The target is the ribonuclease P protein component from Actinomycetota.

Target sequence: MKRRYRLSRSRDFDAVYRQGRSVSTRFLTLHWFPREDDPAGSPRLGLAVPRAVGNAAARNRLKRQLRETWQELAGDVPSGRDYVLVARAGIAEPADTRGHGWLVEQVADVLGKAAA

Starting minibinder sequence: MKIDLEKATKVIKDKEDGSENYYFEINGKKYVLTAYKYKENSPYGLDVWFIPEKEDNDLFIEWFPNIKTLEEISEKGKEIIDESEEDEQ

Computed backbone of the complex, before any changes:
Amino acid sequence: MKRRYRLSRSRDFDAVYRQGRSVSTRFLTLHWFPREDDPAGSPRLGLAVPRAVGNAAARNRLKRQLRETWQELAGDVPSGRDYVLVARAGIAEPADTRGHGWLVEQVADVLGKAAA
Amino acid sequence: MKIDLEKATKVIKDKEDGSENYYFEINGKKYVLTAYKYKENSPYGLDVWFIPEKEDNDLFIEWFPNIKTLEEISEKGKEIIDESEEDEQ
Repeated sequence: MKRRYRLSRSRDFDAVYRQGRSVSTRFLTLHWFPREDDPAGSPRLGLAVPRAVGNAAARNRLKRQLRETWQELAGDVPSGRDYVLVARAGIAEPADTRGHGWLVEQVADVLGKAAA
Repeated sequence: MKIDLEKATKVIKDKEDGSENYYFEINGKKYVLTAYKYKENSPYGLDVWFIPEKEDNDLFIEWFPNIKTLEEISEKGKEIIDESEEDEQ
């Protein structure tokens, strides 16, 4: 039996935004909220890509890049929390030109800031 | 409701990463099913995104690894969209 690893509704995102903690880097904001009802449960992820990041094609590319990057790092993500990773304006160009390794460093950086 | 990939309102195939992005509009709401491969010989991954008309963000809903066929993508996409629609009723 597989648990779902997602936030599925706008109000789930709103709850994490309003009740959770956050840290930001130049290109990313990470929100998280501990789940009191399931503290050992698998982490759940939401991704949010603002329209200001770019047109539909640019946003679709970034969405895939962010999801793939999160997947690589998810083994180190603490359990029992809901996470929302929010892209900030300006991320799409360096994600495309500096490549996958750069984006991994960005996500790892914001995760490192949240780990305290 | 059934998701028929041939009835997508728009399909964008990205030649650089090989992804296929199927757009649907259901009850005035927009969704994107993104099917892609991590490697040339891998199964599909499927991402489901909701595109709120009034909000500034595209929102990630769900991800499935290890999908063998486009028919399976259709089934999983429908499941997630149906769940999202329940939230609005």

All structures and changes in binding described here are predicted, not measured.

## Trial 1: position 51

With Ile51 to Trp, the binder is predicted to bind the target less tightly. Binder Ile51 only grazes target Arg51, and the variant cannot be placed reliably on the target, so the contacts do not explain the loss. The starting design remains the running best.

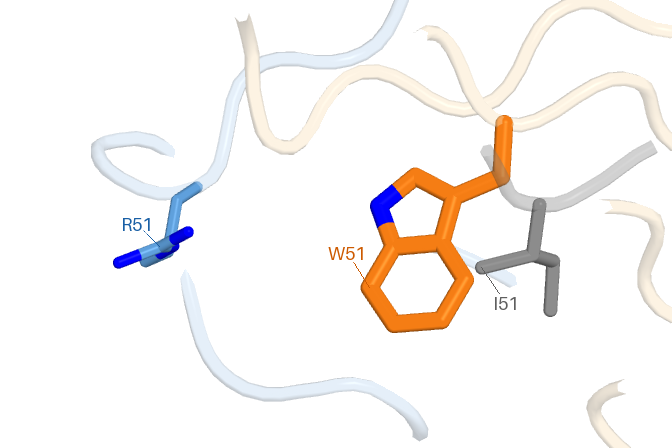
Ile51 to Trp, with the old side chain in gray, the new one in orange and target Arg51 in blue. In every panel, a dashed line is a polar contact in that particular model; the discussion ignores those that don't recur across predictions.

## Trial 2: position 19

Ser19 to Glu amounts to a setback in predicted binding. Binder Ser19 lies against target Arg64 and hydrogen-bonds to it. Glutamate could in principle pair with that arginine, but no dependable complex emerges, perhaps because the longer side chain fits poorly. Ser19 stays.

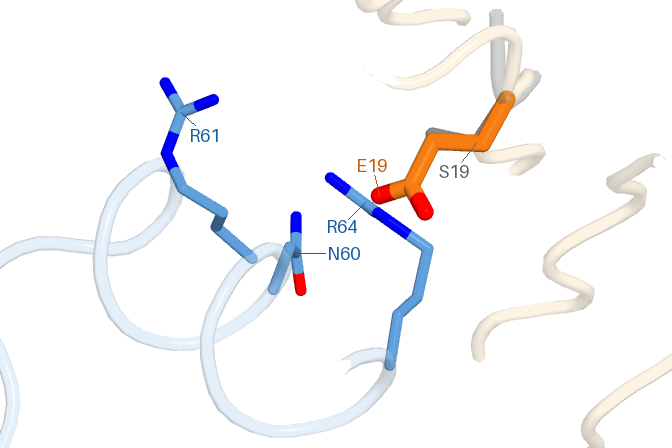
Ser19 to Glu near target Asn60, Arg61 and Arg64, with the variant overlaid on the earlier design's pose.

## Trial 3: position 14

Set against the running best, the Asp14 to Phe variant shows far superior predicted binding. Asp14, on the binder's first strand, forms a salt bridge with target Arg61, whereas phenylalanine rests on the helical target residues Ala56, Ala57 and Asn60. Covering the small nonpolar alanines with a ring is probably worth more than the ion pair. Several contacts shift elsewhere too, and the variant becomes the running best.

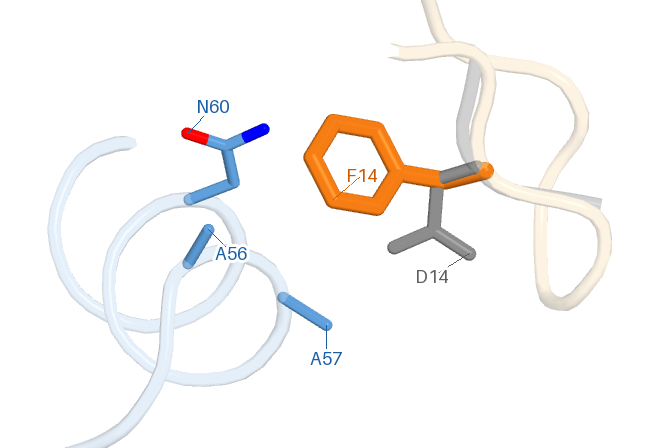
Asp14 to Phe beside target Ala56, Ala57 and Asn60, with the old binder overlaid on the new pose.

## Trial 4: positions 14 and 38

Phe14 to Thr with Tyr38 to Arg gives a large loss in computed affinity. The substitutions remove the ring covering target Ala56, Ala57 and Asn60, and the tyrosine that hydrogen-bonds to target Glu68. The variant's placement is uncertain, so its new contacts are unknown, and neither substitution can be blamed alone. Both are dropped.

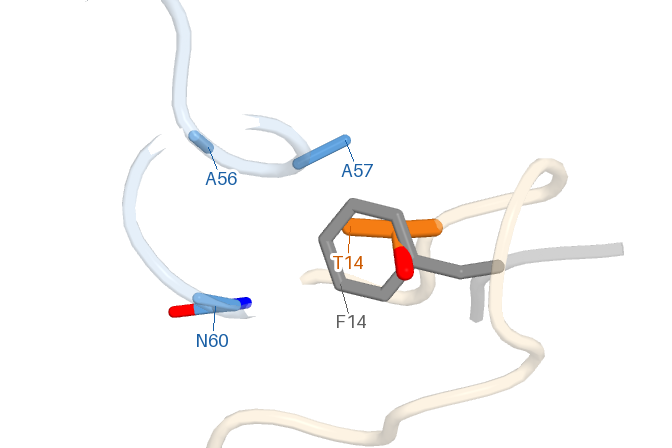
Phe14 to Thr, shown with target Ala56, Ala57 and Asn60.

## Trial 5: position 59

In the modelled complex, Leu59 to Ser is an affinity-reducing change. Leu59, on the binder's fifth strand, contacts target Ser10, Phe13 and Ala48, while serine reaches only Phe13. The small polar side chain likely leaves this largely nonpolar patch underfilled. Leu59 is retained.

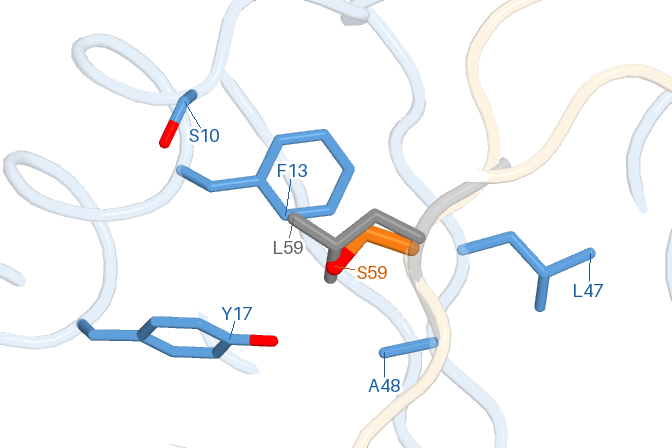
Leu59 to Ser among target Ser10, Phe13, Tyr17, Leu47 and Ala48.

## Trial 6: position 34

Carrying Thr34 to Asp, the binder is expected to interact with the target more strongly than the running best does. Thr34, on the binder's third strand, makes only marginal contact with target Asn60. Aspartate forms a salt bridge with target Arg64, a plausible source of the gain, and binder Ser19 picks up a hydrogen bond to target Asn60. Asp34 joins Phe14 in the running best.

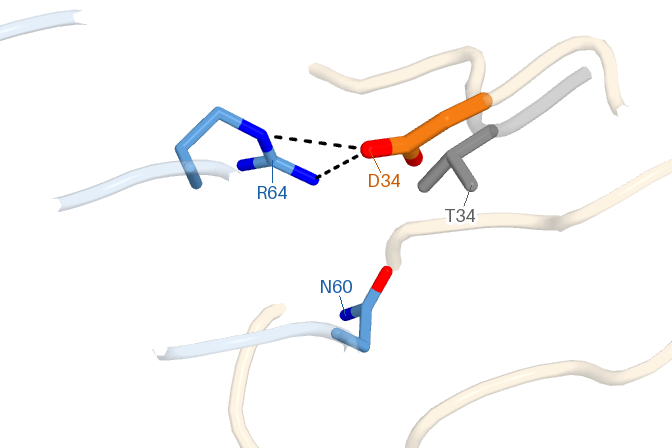
Thr34 to Asp beside target Asn60 and Arg64.

## Trial 7: position 58

With Asp58 to Met, the binder is predicted to bind much less tightly. Binder Asp58 forms salt bridges with target Arg51 and Lys63, and its backbone hydrogen-bonds to that of target Val49. Methionine still leans on Lys63 but loses these polar links, and binder Trp49 and Asn57 both lose contact with target Val49. The negative charge seems to help anchor the fifth strand, and Asp58 stays.

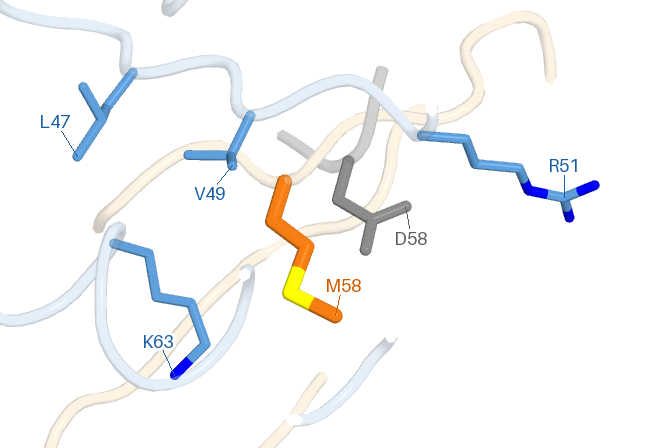
Asp58 to Met, shown with target Leu47, Val49, Arg51 and Lys63.

## Trial 8: positions 14 and 57

Phe14 to His with Asn57 to Val is a major setback in computed binding. Histidine keeps the contacts with target Ala56 and Ala57 but not Asn60. Binder Asn57 touches target Ala48, Val49 and Pro50, whereas valine touches only Pro50. Reduced coverage at either site could be responsible, and neither substitution is kept.

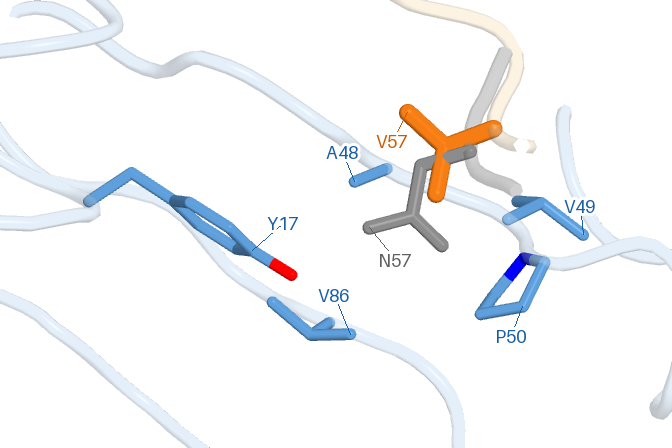
Asn57 to Val near target Tyr17, Ala48, Val49, Pro50 and Val86.

## Trial 9: position 14

Compared with the running best, the Phe14 to Asn variant has far inferior predicted binding. Asparagine retains contact with target Ala57 but loses Ala56 and Asn60. This single substitution supports the inference that the patch favors a large nonpolar side chain, consistent with the poorer aspartate, threonine and histidine variants. Phe14 remains.

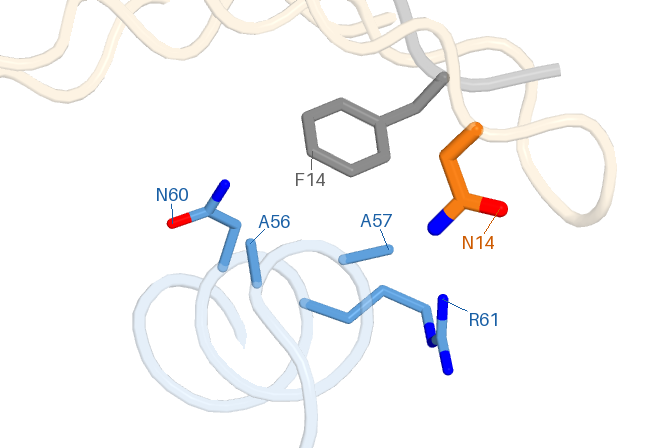
Phe14 to Asn beside target Ala56, Ala57, Asn60 and Arg61.

## Trial 10: positions 38 and 56

Tyr38 to Lys with Asp56 to Tyr produces a large loss in modelled affinity. Binder Lys38 trades the tyrosine's packing and hydrogen bond with target Glu68 for a salt bridge, and binder Tyr56 preserves the backbone hydrogen bond to target Arg51. These contacts do little to explain the loss, although both substitutions make the binder less negative against an arginine-rich surface. The running best is unchanged.

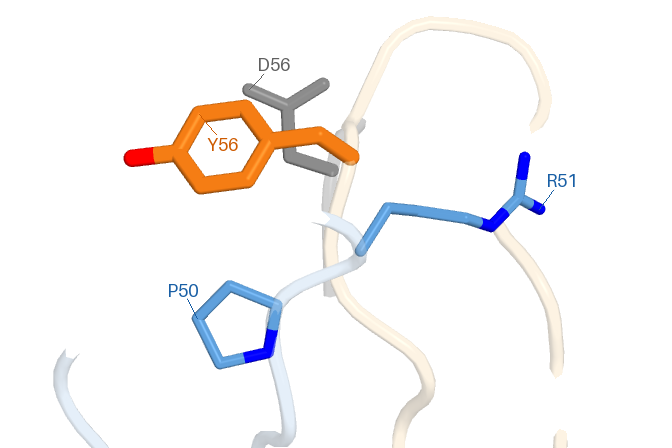
Asp56 to Tyr next to target Pro50 and Arg51.

## Trial 11: positions 57 and 61

In the modelled complex, Asn57 to Met with Ile61 to Leu is an affinity-enhancing change. Methionine keeps the contact with target Pro50 but loses Ala48 and Val49, and leucine sits against target Ser8 as isoleucine does. Binder Glu88 gains a hydrogen bond to target Ser10 while other hydrogen bonds disappear, so the contacts offer no clear explanation. Both substitutions are carried forward, with their separate effects unknown.

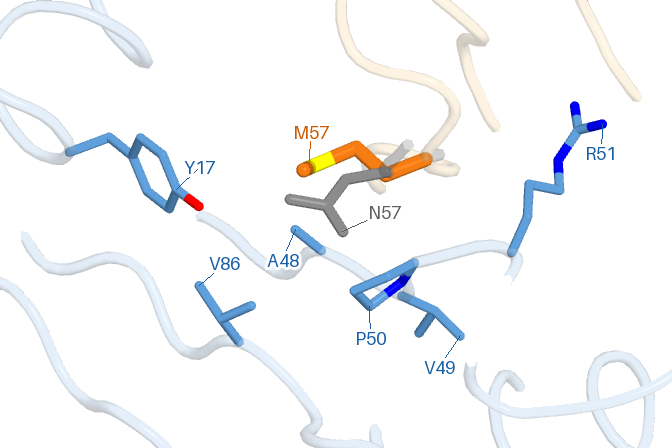
Asn57 to Met among target Tyr17, Ala48, Val49, Pro50, Arg51 and Val86.

## Trial 12: positions 34 and 51

Carrying Asp34 to Gln and Ile51 to Asp, the binder forms a weaker predicted interaction than the running best. Glutamine exchanges the salt bridge with target Arg64 for a hydrogen bond to target Asn60. Binder Asp51 forms a salt bridge with target Arg51 in place of the isoleucine's packing. The new ion pair may not make up for the lost contacts, though either substitution could be at fault. Neither is kept.

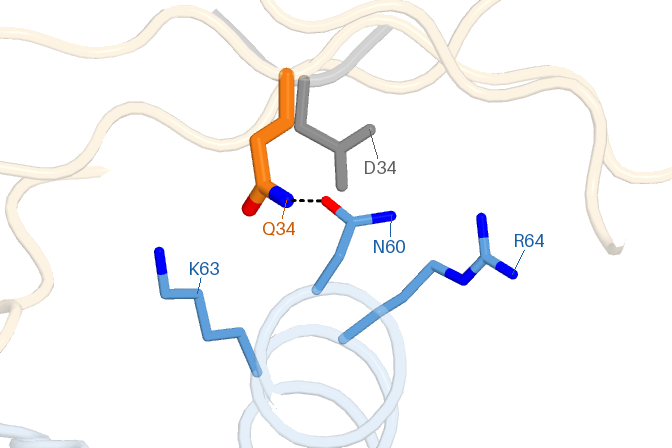
Asp34 to Gln, shown with target Asn60, Lys63 and Arg64.

## Trial 13: positions 56 and 59

With Asp56 to Glu and Leu59 to Tyr, the binder is predicted to bind much more tightly. Glutamate preserves the aspartate's backbone hydrogen bond, packing and salt bridge with target Arg51. Tyrosine keeps the leucine's contacts with target Phe13 and Ala48 and adds both packing and a hydrogen bond with target Tyr17. Binder Met57 also gains contacts with target Ala48, Val49 and Val86. Fuller coverage of this patch is a plausible cause, but neither substitution is tested alone. Both enter the running best.

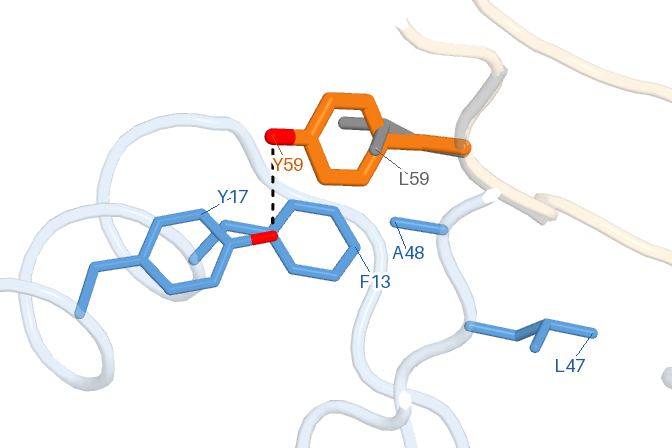
Leu59 to Tyr among target Phe13, Tyr17, Leu47 and Ala48.

## Trial 14: positions 36 and 61

Tyr36 to Glu with Leu61 to Glu is a large setback in predicted binding. Binder Glu36 replaces a hydrogen bond to target Arg67 with salt bridges to Arg64 and Arg67. Binder Glu61 pairs with target Arg6 but loses the leucine's backbone hydrogen bond to it and its contact with target Ser8. Binder Asp34 also loses its salt bridge, which suggests that neighboring acids compete for target Arg64. Both substitutions are dropped.

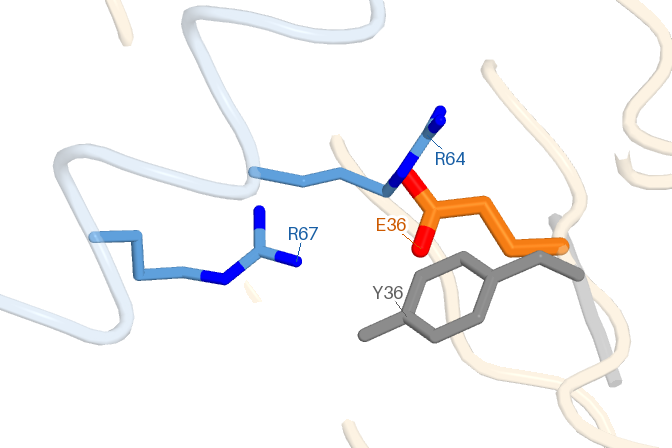
Tyr36 to Glu beside target Arg64 and Arg67.

## Trial 15: position 83

Set against the running best, the Glu83 to Asp variant shows far inferior computed binding. Glu83, on the binder's helix, forms a salt bridge with target Arg3. Aspartate has the same charge but is one methylene shorter, so reach may matter, although there is no reliable model of the complex to confirm this. Glu83 stays.

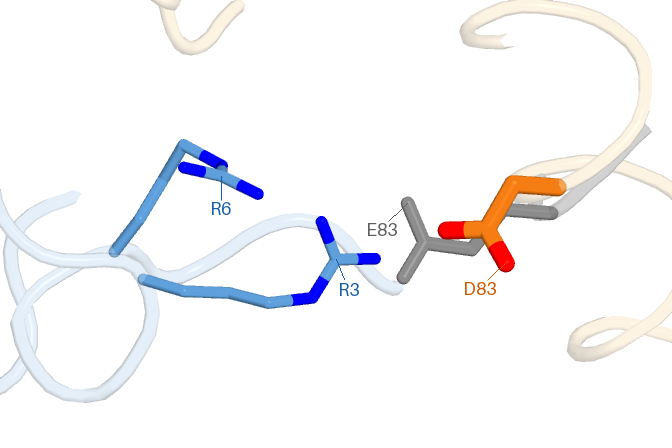
Glu83 to Asp near target Arg3 and Arg6, with the variant overlaid on the earlier design's pose.

## Trial 16: positions 17 and 58

Asp17 to Ser with Asp58 to Ile brings a large loss in predicted affinity. Serine gives up the salt bridge with target Arg64 and only brushes the surface. Isoleucine keeps the backbone hydrogen bond to target Val49 but loses the salt bridges with target Arg51 and Lys63, and binder Tyr59 parts from target Tyr17. Lost charge pairing is a likely cause, as with Asp58 to Met, though each substitution's share is unknown. Neither is kept.

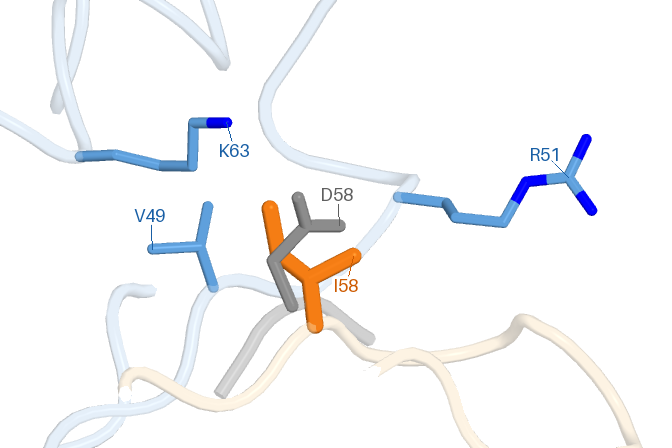
Asp58 to Ile, shown with target Val49, Arg51 and Lys63.

## Trial 17: positions 21 and 34

Asn21 to Lys with Asp34 to Asn is predicted to be a strongly affinity-reducing change. In the running best, binder Asn21 hydrogen-bonds to target Asn60 and binder Asp34 pairs with target Arg64. The variant has no trustworthy placement, but adding a positive charge and removing a negative one probably suits this basic helix poorly. Both substitutions are dropped.

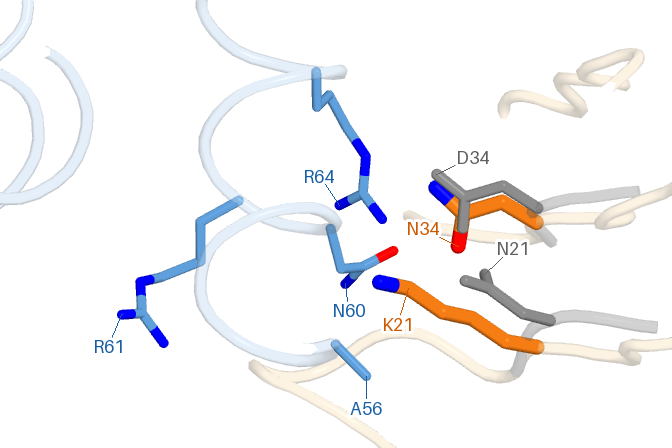
Asn21 to Lys and Asp34 to Asn near target Ala56, Asn60, Arg61 and Arg64, with the variant overlaid on the earlier design's pose.

## The overall best design

The best design in the series comes from trial 13, and its predicted binding is far better than that of the start. It carries Asp14 to Phe, Thr34 to Asp, Asp56 to Glu, Asn57 to Met, Leu59 to Tyr and Ile61 to Leu.

Final sequence: MKIDLEKATKVIKFKEDGSENYYFEINGKKYVLDAYKYKENSPYGLDVWFIPEKEEMDYFLEWFPNIKTLEEISEKGKEIIDESEEDEQ

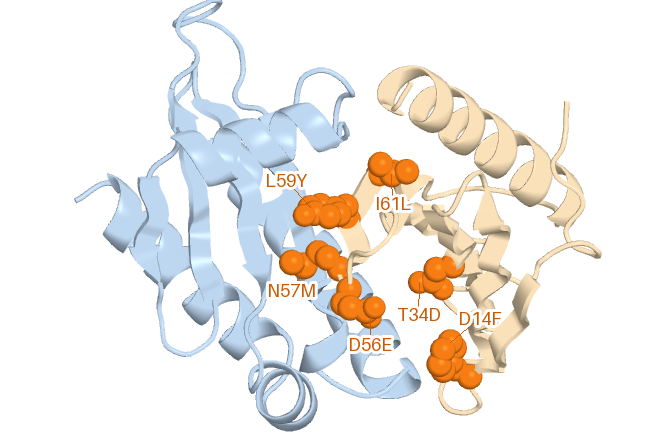
The whole final complex, with the target in pale blue, the binder in pale orange and the side chains that differ from the start as orange spheres.

## What the predictions favor

The predictions favor a binder that covers two largely nonpolar patches with large side chains. Binder position 14 does best with phenylalanine over target Ala56 and Ala57. At binder position 59, leucine outperforms serine against target Phe13 and Ala48, and tyrosine, tested only alongside Glu56, also reaches target Tyr17. Binder Met57 and Leu61 are likewise favored as a pair. Backbone hydrogen bonds from binder positions 56, 58 and 60 to target Arg51, Val49 and Leu47 align this segment. Binder Trp49, Phe60 and Trp63 add packing, but are never varied.

The predictions also favor well-placed acids: binder Asp34 for target Arg64, binder Asp58 for target Arg51 and Lys63, and the longer glutamate at binder position 83 for target Arg3.

They argue against smaller polar side chains at binder positions 14 and 59, uncharged ones at 34 and 58, and tryptophan at 51. Variants that add lysine or arginine also fare poorly, though each carries a second substitution. Extra negative charge is not enough in itself: glutamate at binder position 19, or at 36 and 61 together, lowers predicted binding. An added acid appears most useful where it reaches a basic residue without displacing a good existing contact.